# Nanobody substitutions against a phage head-tail joining protein

Target, a phage head-tail joining protein from Paracoccaceae: MGLREIATRLIGTHGRAVTVQREPPGTPDGYGGVNPGTWTDYPATAATTLFDEELAAIAGGLMEAGDLRLCVAAEGLAITPEVGDRVVAEGETYRVIRVTTHGTDGSAAYYELQVRRDPVA

Starting nanobody (VHH), numbered sequentially along the chain: QVQLVESGGGLVQAGGSLRLSCTASGRITYIFAMAWFRQAPGKEREFLATVGWIEGKKYYMDSVKGRFTISRDKGKNTVYLQMDSLKPEDTAVYYCTALVRDLGLELYWGQGTQVTVSS

Predicted structure:
Amino acid sequence: MGLREIATRLIGTHGRAVTVQREPPGTPDGYGGVNPGTWTDYPATAATTLFDEELAAIAGGLMEAGDLRLCVAAEGLAITPEVGDRVVAEGETYRVIRVTTHGTDGSAAYYELQVRRDPVA
Amino acid sequence: QVQLVESGGGLVQAGGSLRLSCTASGRITYIFAMAWFRQAPGKEREFLATVGWIEGKKYYMDSVKGRFTISRDKGKNTVYLQMDSLKPEDTAVYYCTALVRDLGLELYWGQGTQVTVSS
């Protein structure tokens, strides 16, 4: 059993449902601009930001810039998260600022995301 | 800089019991979950049980359900595995793992403790 299976089992067992969202590239409008694409939802499971009690206990260290760190299981997620994606968790929308892939031999086990509350959403 | 240290392994006769412990130490903001795995010689590492840290919810593989009990002591950052009705097939190195928040959320492993069950 490798890192991917371990991460999938722990995050899947103890994590919470979130949604990763991606806006596809806009299409040219014929005037030098673009028509924006529609955000697409990708279901996922993530650890660490889903417990209000734990979030409140560490808010001084995590909430100063509105940044949170999420551990997202790679198994069952149809896309690889990228900077600029959004994450919806417990009714709040966040923008992905940084992605670190954890895995072996080109196979992702989980993604560590730094996310920031998105005031425009 | 989180360390996991297992203890409680040893030699036991079939039908006997052992209690394994694993303590997390170092720079810990919080523990998300801890788990036990084992690896017998020539075999792949096998998941056994996991416990969530905040709510204490427990999950077991069918192969050990009813014989093994996982528990945790939040105050000591320690997870336990009570192993009853041991069989020679339970002979393996038992590994503790934890998903822990230090700066990021990281997966840590212990070095393992040997359990040997004689006929």

All structures and binding effects described here were computed, not measured.

## CDR1 and the binder's Leu107

In trial 1, after Thr29→Ser/Phe32→Tyr, the binder was predicted to bind more loosely than the starting design. In CDR1, Thr29 had only grazed the target's Ile58, whereas Phe32 had rested against its His14, Gly15 and Ala47. A hydroxyl on that ring may have been hard to accommodate, but the variant could not be placed reliably, and neither substitution was tested alone.

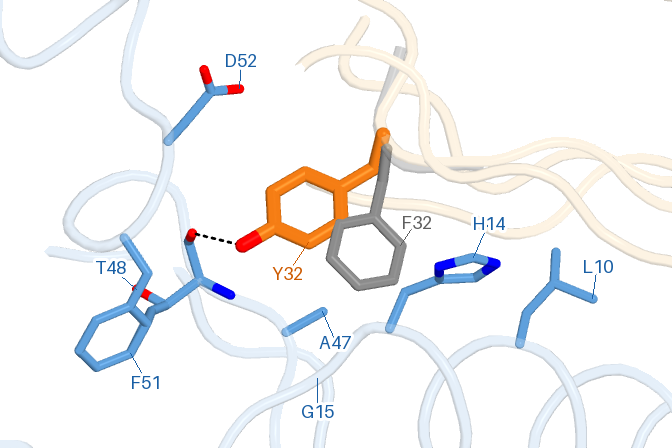
Phe32→Tyr near target His14, Gly15 and Ala47, with the old side chain gray, the new one orange and target residues blue. Throughout, dashed lines are the polar contacts of just the one model drawn; the description keeps to bonds found in a majority of the models.

In trial 2, for the binder carrying Tyr30→Phe/Phe32→Met, predicted association was strongly disfavored relative to the best design so far, still the starting sequence. Tyr30 had made only marginal contact with the target's Thr48 and Glu54. The pair removed its hydroxyl and exchanged the flat ring of Phe32 for a flexible chain, possibly a poorer partner for target His14. No dependable pose emerged to check this.

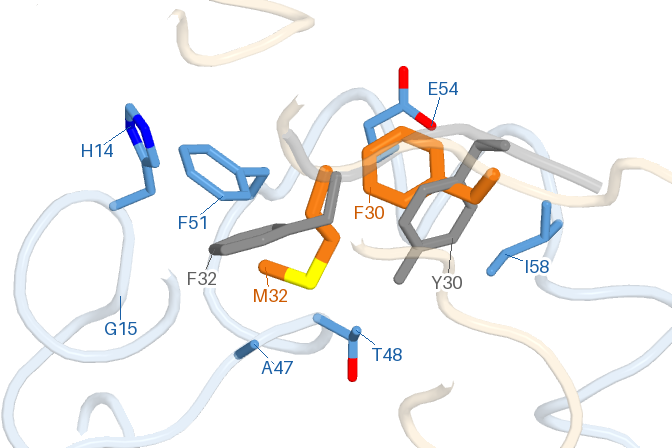
Phe32→Met/Tyr30→Phe laid onto the earlier pose, near target His14, Ala47 and Glu54.

In trial 3, Tyr30→Phe/Leu107→Lys was evaluated for its effect on binding, and the prediction was unfavorable. Leu107, in CDR3, had lain against Ile6 and Leu10 of the target's N-terminal helix. Burying a charged lysine against such nonpolar side chains would be costly, although the uncertain pose and the accompanying substitution left this an inference.

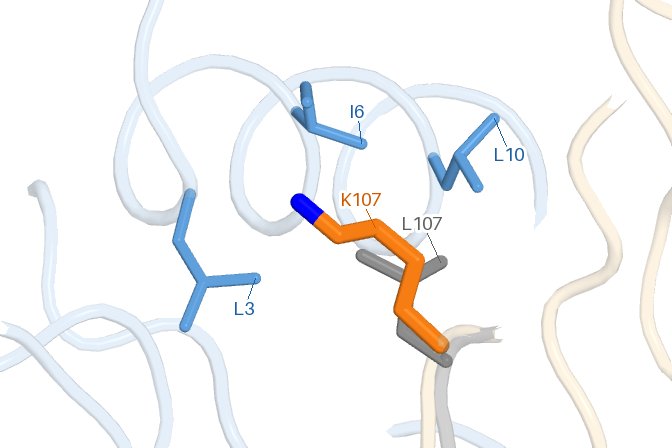
Leu107→Lys laid onto the earlier pose, beside target Leu3, Ile6 and Leu10.

In trial 4, Phe32→Tyr/Leu107→Thr was predicted to be highly detrimental to binding. Both positions had supplied nonpolar contacts, Phe32 around target His14 and Leu107 on target Ile6 and Leu10. Each gained a hydroxyl, and threonine also shortened the reach toward the helix. Either could have mattered, and the new contacts could not be established.

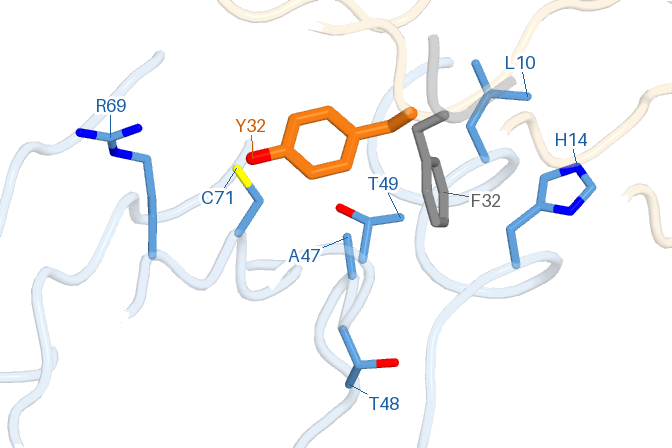
Phe32→Tyr with target Leu10, His14 and Ala47.

## CDR2 and the surface facing Leu10 and His14 of the target

In trial 5, with Gly52→Asp/Glu55→Trp, affinity was expected to decrease. In CDR2, Gly52 had just reached the target's His14, and Glu55 had held no persistent contact. A charged side chain where glycine had none may have crowded the histidine, or the bulky tryptophan may have disturbed the loop. The modelled complex was too uncertain to distinguish these possibilities.

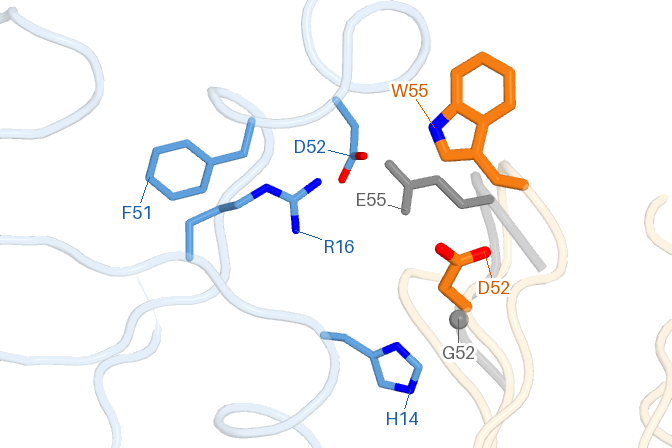
Glu55→Trp/Gly52→Asp near target His14, Arg16, Phe51 and Asp52.

In trial 6, after Ala35→Val/Ile54→Phe, the binder was predicted to bind more loosely. Ala35, in CDR1, had sat against the target's Leu10, while Ile54, in CDR2, had brushed its Glu54. Both replacements were larger, and valine may have overfilled the space at Leu10, but no trustworthy placement was obtained.

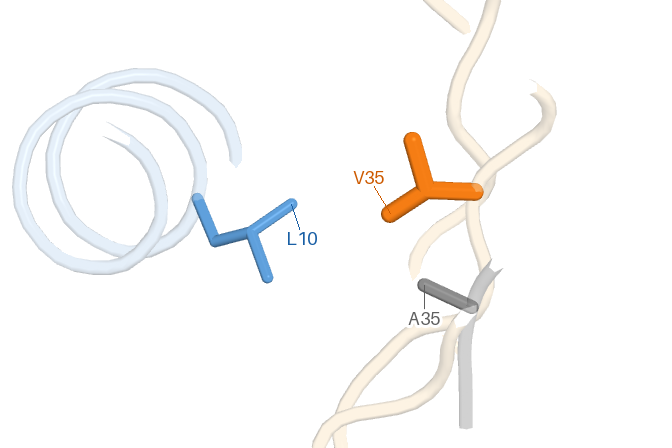
Ala35→Val beside target Leu10.

In trial 7, for the binder carrying Tyr30→Asn/Tyr59→Ser, predicted association was on par with the best design so far. Asn30 made no lasting contact. Tyr59, in CDR2, had covered the target's Thr13 and His14, whereas serine only skimmed Thr13. The pose shifted, bringing the binder's Thr50 and Leu99 against target Leu10 and letting its Lys57 hydrogen-bond to the Thr13 backbone. Its Glu106 also no longer lay close to the like-charged target Glu112. These changes may have offset the lost ring contacts, and the pair was not kept.

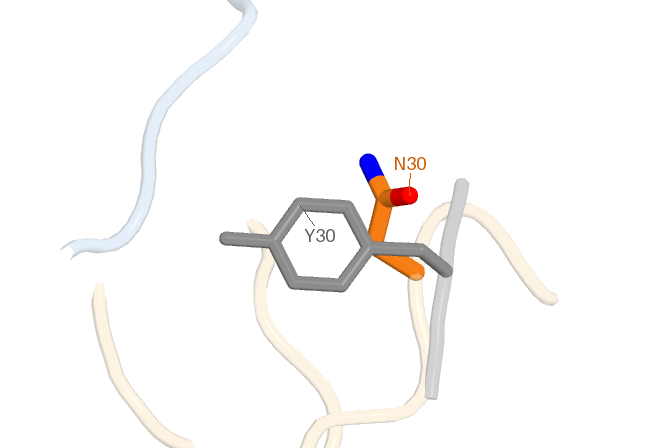
Tyr30→Asn, with the old binder laid onto the new pose and no target residue near enough to draw.

In trial 8, Gly52→Leu/Tyr59→His was evaluated, and the predicted effect on binding was strongly unfavorable. Both original residues had bordered the target's His14, and the variant's position on the target remained unresolved. Since losing the Tyr59 ring had been tolerated in trial 7, crowding by leucine at position 52 was a plausible, though unproven, cause.

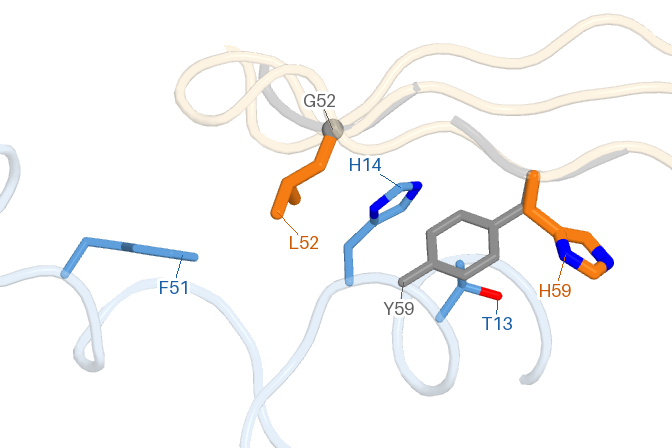
Tyr59→His/Gly52→Leu laid onto the earlier pose, near target Thr13, His14 and Phe51.

## CDR3 and the adjacent CDR1

In trial 9, Leu103→Pro/Leu105→Ile was predicted to be beneficial for binding. In CDR3, Leu103 had lacked a stable contact, and proline lightly touched the target's Arg69. Leu105 had leaned on target Ala47, Thr48 and Cys71. Isoleucine instead met Arg69, Cys71 and Glu112, all in strands, and its backbone hydrogen-bonded to Tyr110 and Glu112. The backbone of the binder's Leu107 also gained a hydrogen bond to target Tyr110.

Proline restricts a loop and β-branched isoleucine favors an extended backbone, so together they may have shaped CDR3 to fit these strands. Both were carried forward in the new best design so far.

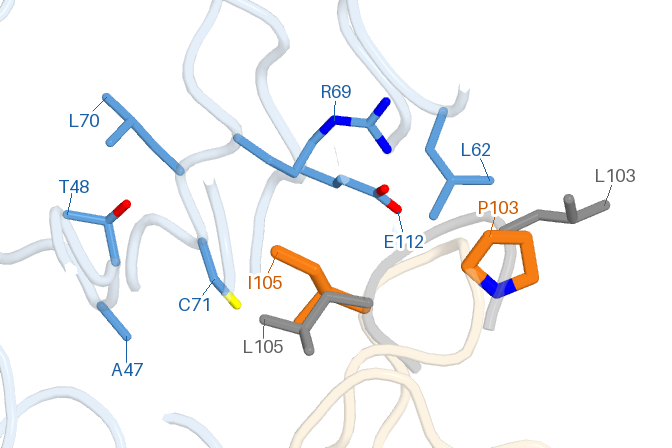
Leu105→Ile/Leu103→Pro near target Arg69, Cys71 and Glu112.

In trial 10, with Phe32→Leu, affinity was expected to fall relative to this new design. Here Phe32 had only grazed the target's Thr48, while leucine settled against Thr49, so the contacts did not explain the loss. The substitution was made alone, however, and agreed with the earlier pairs in suggesting a preference for phenylalanine.

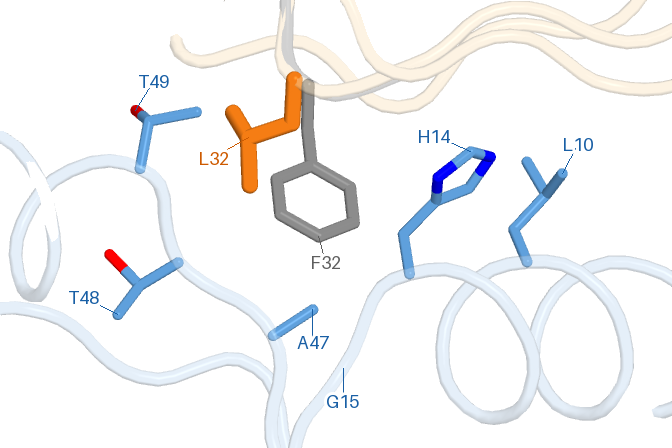
Phe32→Leu near target His14, Thr48 and Thr49.

In trial 11, after Tyr30→Ser, the binder was predicted to bind much as before. Serine gave up the ring's contact with the target's Thr49, and the binder's Ile105 no longer rested on target Glu112. A potentially repulsive approach between binder Arg101 and target Arg69 also disappeared. The ring seemed dispensable in this design, but with no gain, Tyr30 was retained.

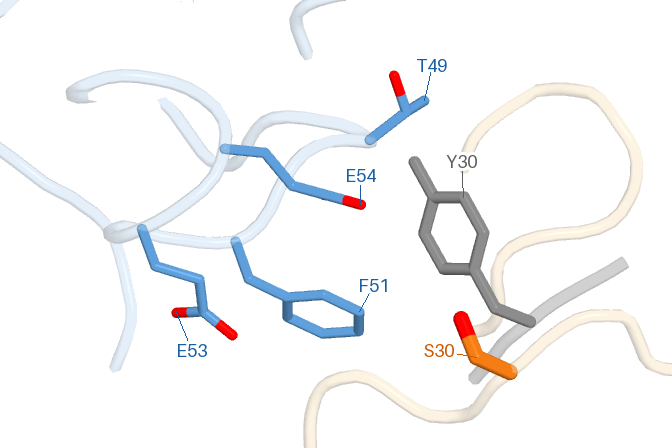
Tyr30→Ser near target Thr49, Glu53 and Glu54.

In trial 12, for the binder carrying Asp102→Gly, predicted association was favored over the best design so far. Neither residue kept a steady hold on the target, so direct contacts offered no explanation. Glycine may have eased the CDR3 turn before Pro103, or removing a negative charge may have suited an acidic target. Gly102 was carried forward.

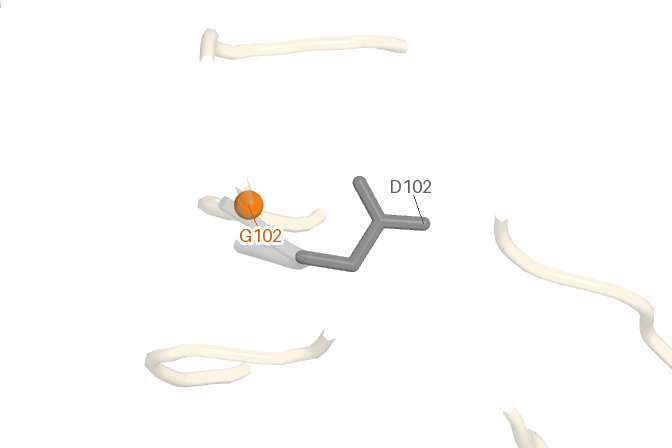
Asp102→Gly, with no target residue near enough to draw.

## CDR2 and the binder's face on the N-terminal helix

In trial 13, Ile54→Asp was evaluated, and the predicted effect on binding was neutral. This CDR2 position engaged the target with neither side chain, which probably explained its tolerance of a charge. The binder's Ala35 lost contact with target Leu10 at no evident cost, and the substitution was not adopted.

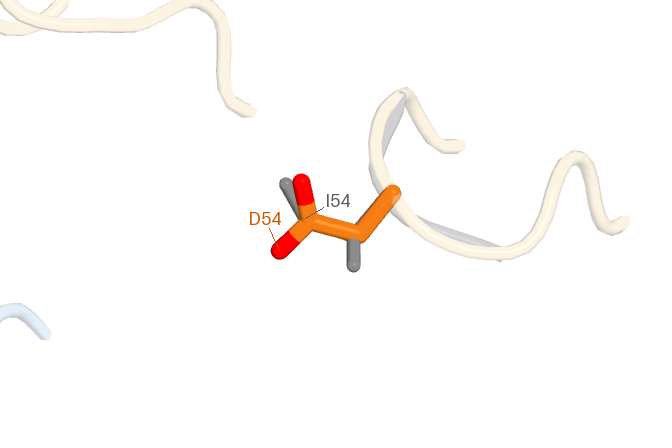
Ile54→Asp, with the old binder laid onto the new pose and no target residue within drawing range.

In trial 14, Thr50→Ile/Gly52→Thr was predicted to be highly detrimental to binding. Thr50 had nestled against the target's Thr13 and His14, and both it and the Gly52 backbone had hydrogen-bonded to His14. The variant adopted a different pose, with Ile50 on target Ile6 and Leu10, and Thr52 touching target Phe51 and hydrogen-bonding to target Asp52. Isoleucine lacks a hydroxyl and threonine adds bulk where glycine had none, so either may have dislodged the histidine from its polar partners.

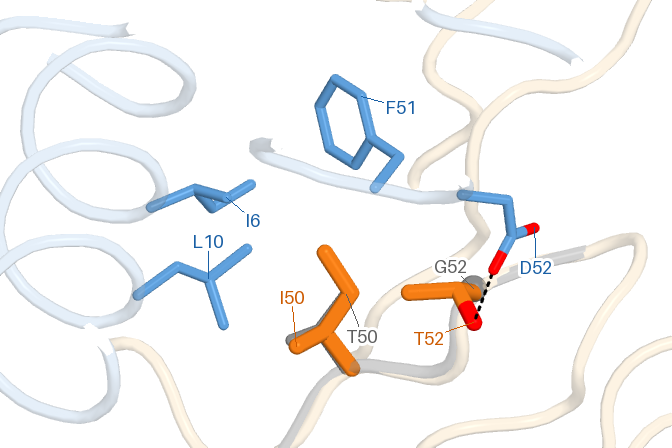
Thr50→Ile/Gly52→Thr, with the old binder laid onto the new pose, near target Ile6, Leu10, Phe51 and Asp52.

In trial 15, with Lys57→Ser/Leu107→Ile, affinity was expected to increase. Position 57, in CDR2, stayed at the fringe of the target's His14. Ile107 preserved leucine's contacts with target Leu3, Ile6, Ala7 and Tyr110, including the backbone hydrogen bond to Tyr110. Elsewhere, the binder's Leu99 took over from Ala35 against target Leu10, and its Trp109 left target Leu3.

Unlike lysine or threonine, isoleucine kept position 107 fully nonpolar, and it may have allowed subtle repacking along the helix. The gain could not be assigned to either substitution, and both were carried forward.

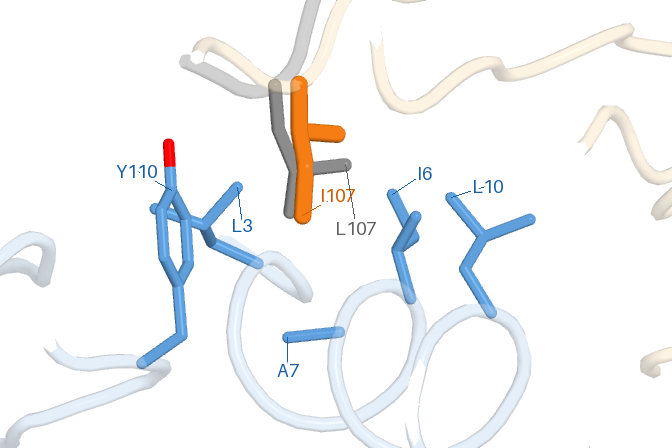
Leu107→Ile among target Leu3, Ile6, Ala7, Leu10 and Tyr110.

## The target's Glu54 and the rim of CDR2

In trial 16, after Arg101→Leu, the binder was predicted to bind far more loosely. Arg101, in CDR3, had formed a salt bridge with the target's Glu54, despite lying near its Arg69. Leucine could not pair with the carboxylate and only brushed target Ala47, Thr48 and Thr49. As the pose shifted, the binder's Phe37 and Thr97 left target Glu5 and Ile6, respectively, and its Ile105 lost the backbone hydrogen bond to target Glu112. New contacts, including a hydrogen bond from Ser57 to target His14, did not compensate. The salt bridge therefore appeared to outweigh the nearby repulsion.

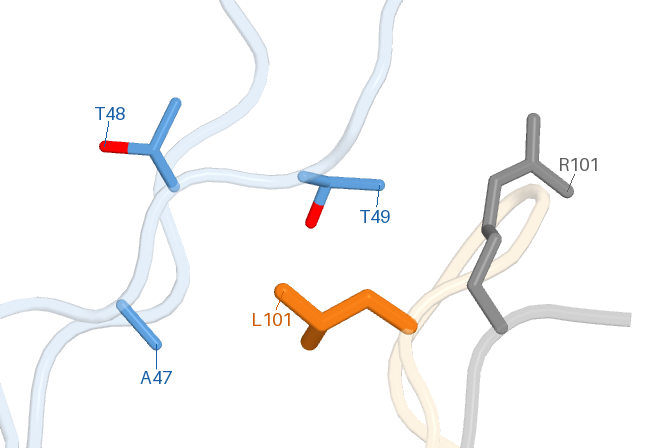
Arg101→Leu, with the old binder laid onto the new pose, near target Ala47, Thr48 and Thr49.

In trial 17, for the binder carrying Tyr30→His/Ser57→Tyr, predicted association was strongly disfavored. Tyr30 had by now rested on the target's Glu53 and hydrogen-bonded to its Glu54, and histidine maintained neither contact. Tyr57, like serine, scarcely reached target His14. The binder's Phe32 also came away from target His14 and Ala47, and its Ile107 lost the hydrogen bond to target Tyr110. Because serine at position 30 had been tolerated earlier, either Tyr30 had become more important or the bulk at position 57 was disruptive.

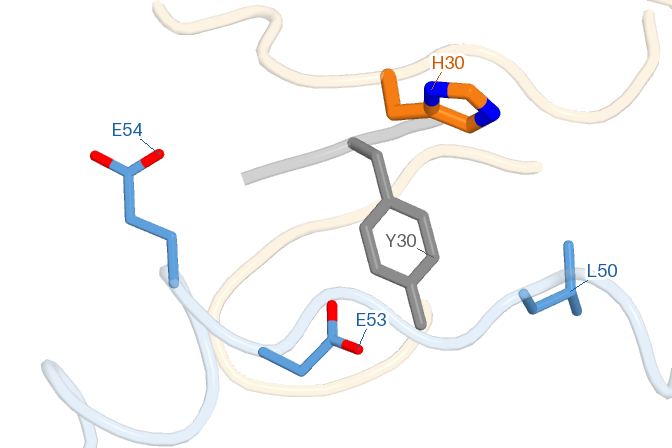
Tyr30→His near target Leu50, Glu53 and Glu54.

In trial 18, Lys58→Ser/Arg101→Leu was evaluated, and the predicted effect on binding was strongly unfavorable. Position 58, in CDR2, had no regular target contact before or after. Leu101 lay against target Thr49 in place of the salt bridge to Glu54, and the shifted pose again drew the binder's Phe37 and Thr97 off the helix. A new backbone hydrogen bond from Pro103 to target Arg69 did not rescue it. Given trial 16, losing the arginine probably sufficed to explain the result.

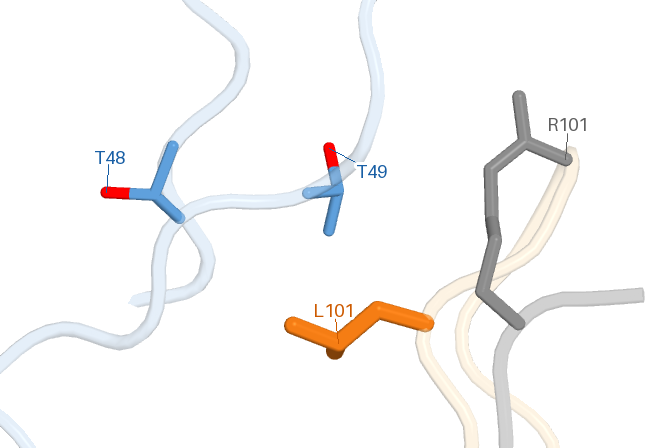
Arg101→Leu, with the old binder laid onto the new pose, beside target Thr48 and Thr49.

In trial 19, Glu55→Asp/Lys58→Ser was predicted to be neutral for binding. Neither CDR2 position made sustained contact with the target in either design, consistent with their tolerating shorter polar side chains. The pair was not kept.

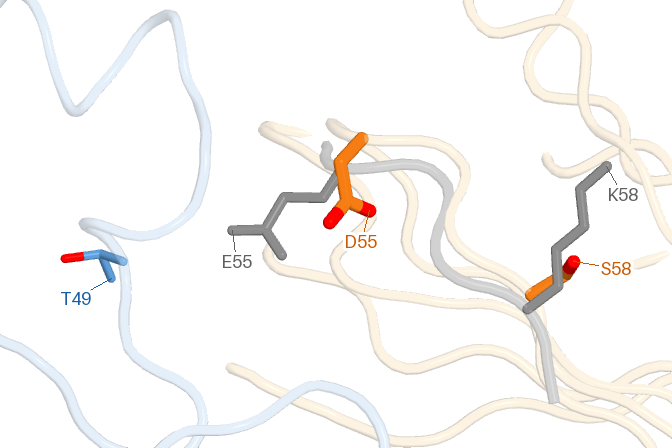
Glu55→Asp/Lys58→Ser with target Thr49.

## The resulting interface

The best design overall came from trial 15 and carried Lys57→Ser/Asp102→Gly/Leu103→Pro/Leu105→Ile/Leu107→Ile. It was predicted to bind far better than the starting design, with moderate confidence in its modelled interface.

Final sequence: QVQLVESGGGLVQAGGSLRLSCTASGRITYIFAMAWFRQAPGKEREFLATVGWIEGSKYYMDSVKGRFTISRDKGKNTVYLQMDSLKPEDTAVYYCTALVRGPGIEIYWGQGTQVTVSS

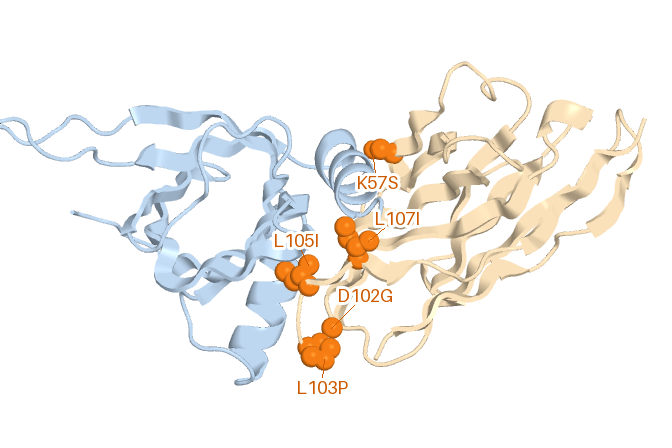
The whole final complex, with the target pale blue, the binder pale orange and side chains that differ from the start as orange spheres.

The predictions favored nonpolar cover for the target's N-terminal helix, supplied by the binder's Ile107, Leu99 and Trp109, with Phe37, Phe47 and Thr97 alongside. Around target His14, they favored Phe32 and the small hydrogen-bonding partners Thr50 and Gly52. Against the target's strands, they favored a CDR3 with Gly102, Pro103 and Ile105, in which the backbone bonded to Tyr110 and Glu112. Target Glu54 was best served by the positive charge of Arg101, with Tyr30 a less certain contributor.

The clearest changes to avoid, each predicted to weaken binding on its own, were leucine in place of Arg101 or Phe32. Side chains at position 52 and polar residues at position 107 were also disfavored, though only tested in pairs, whereas positions 54, 55 and 58 accepted small polar or acidic replacements without predicted gain.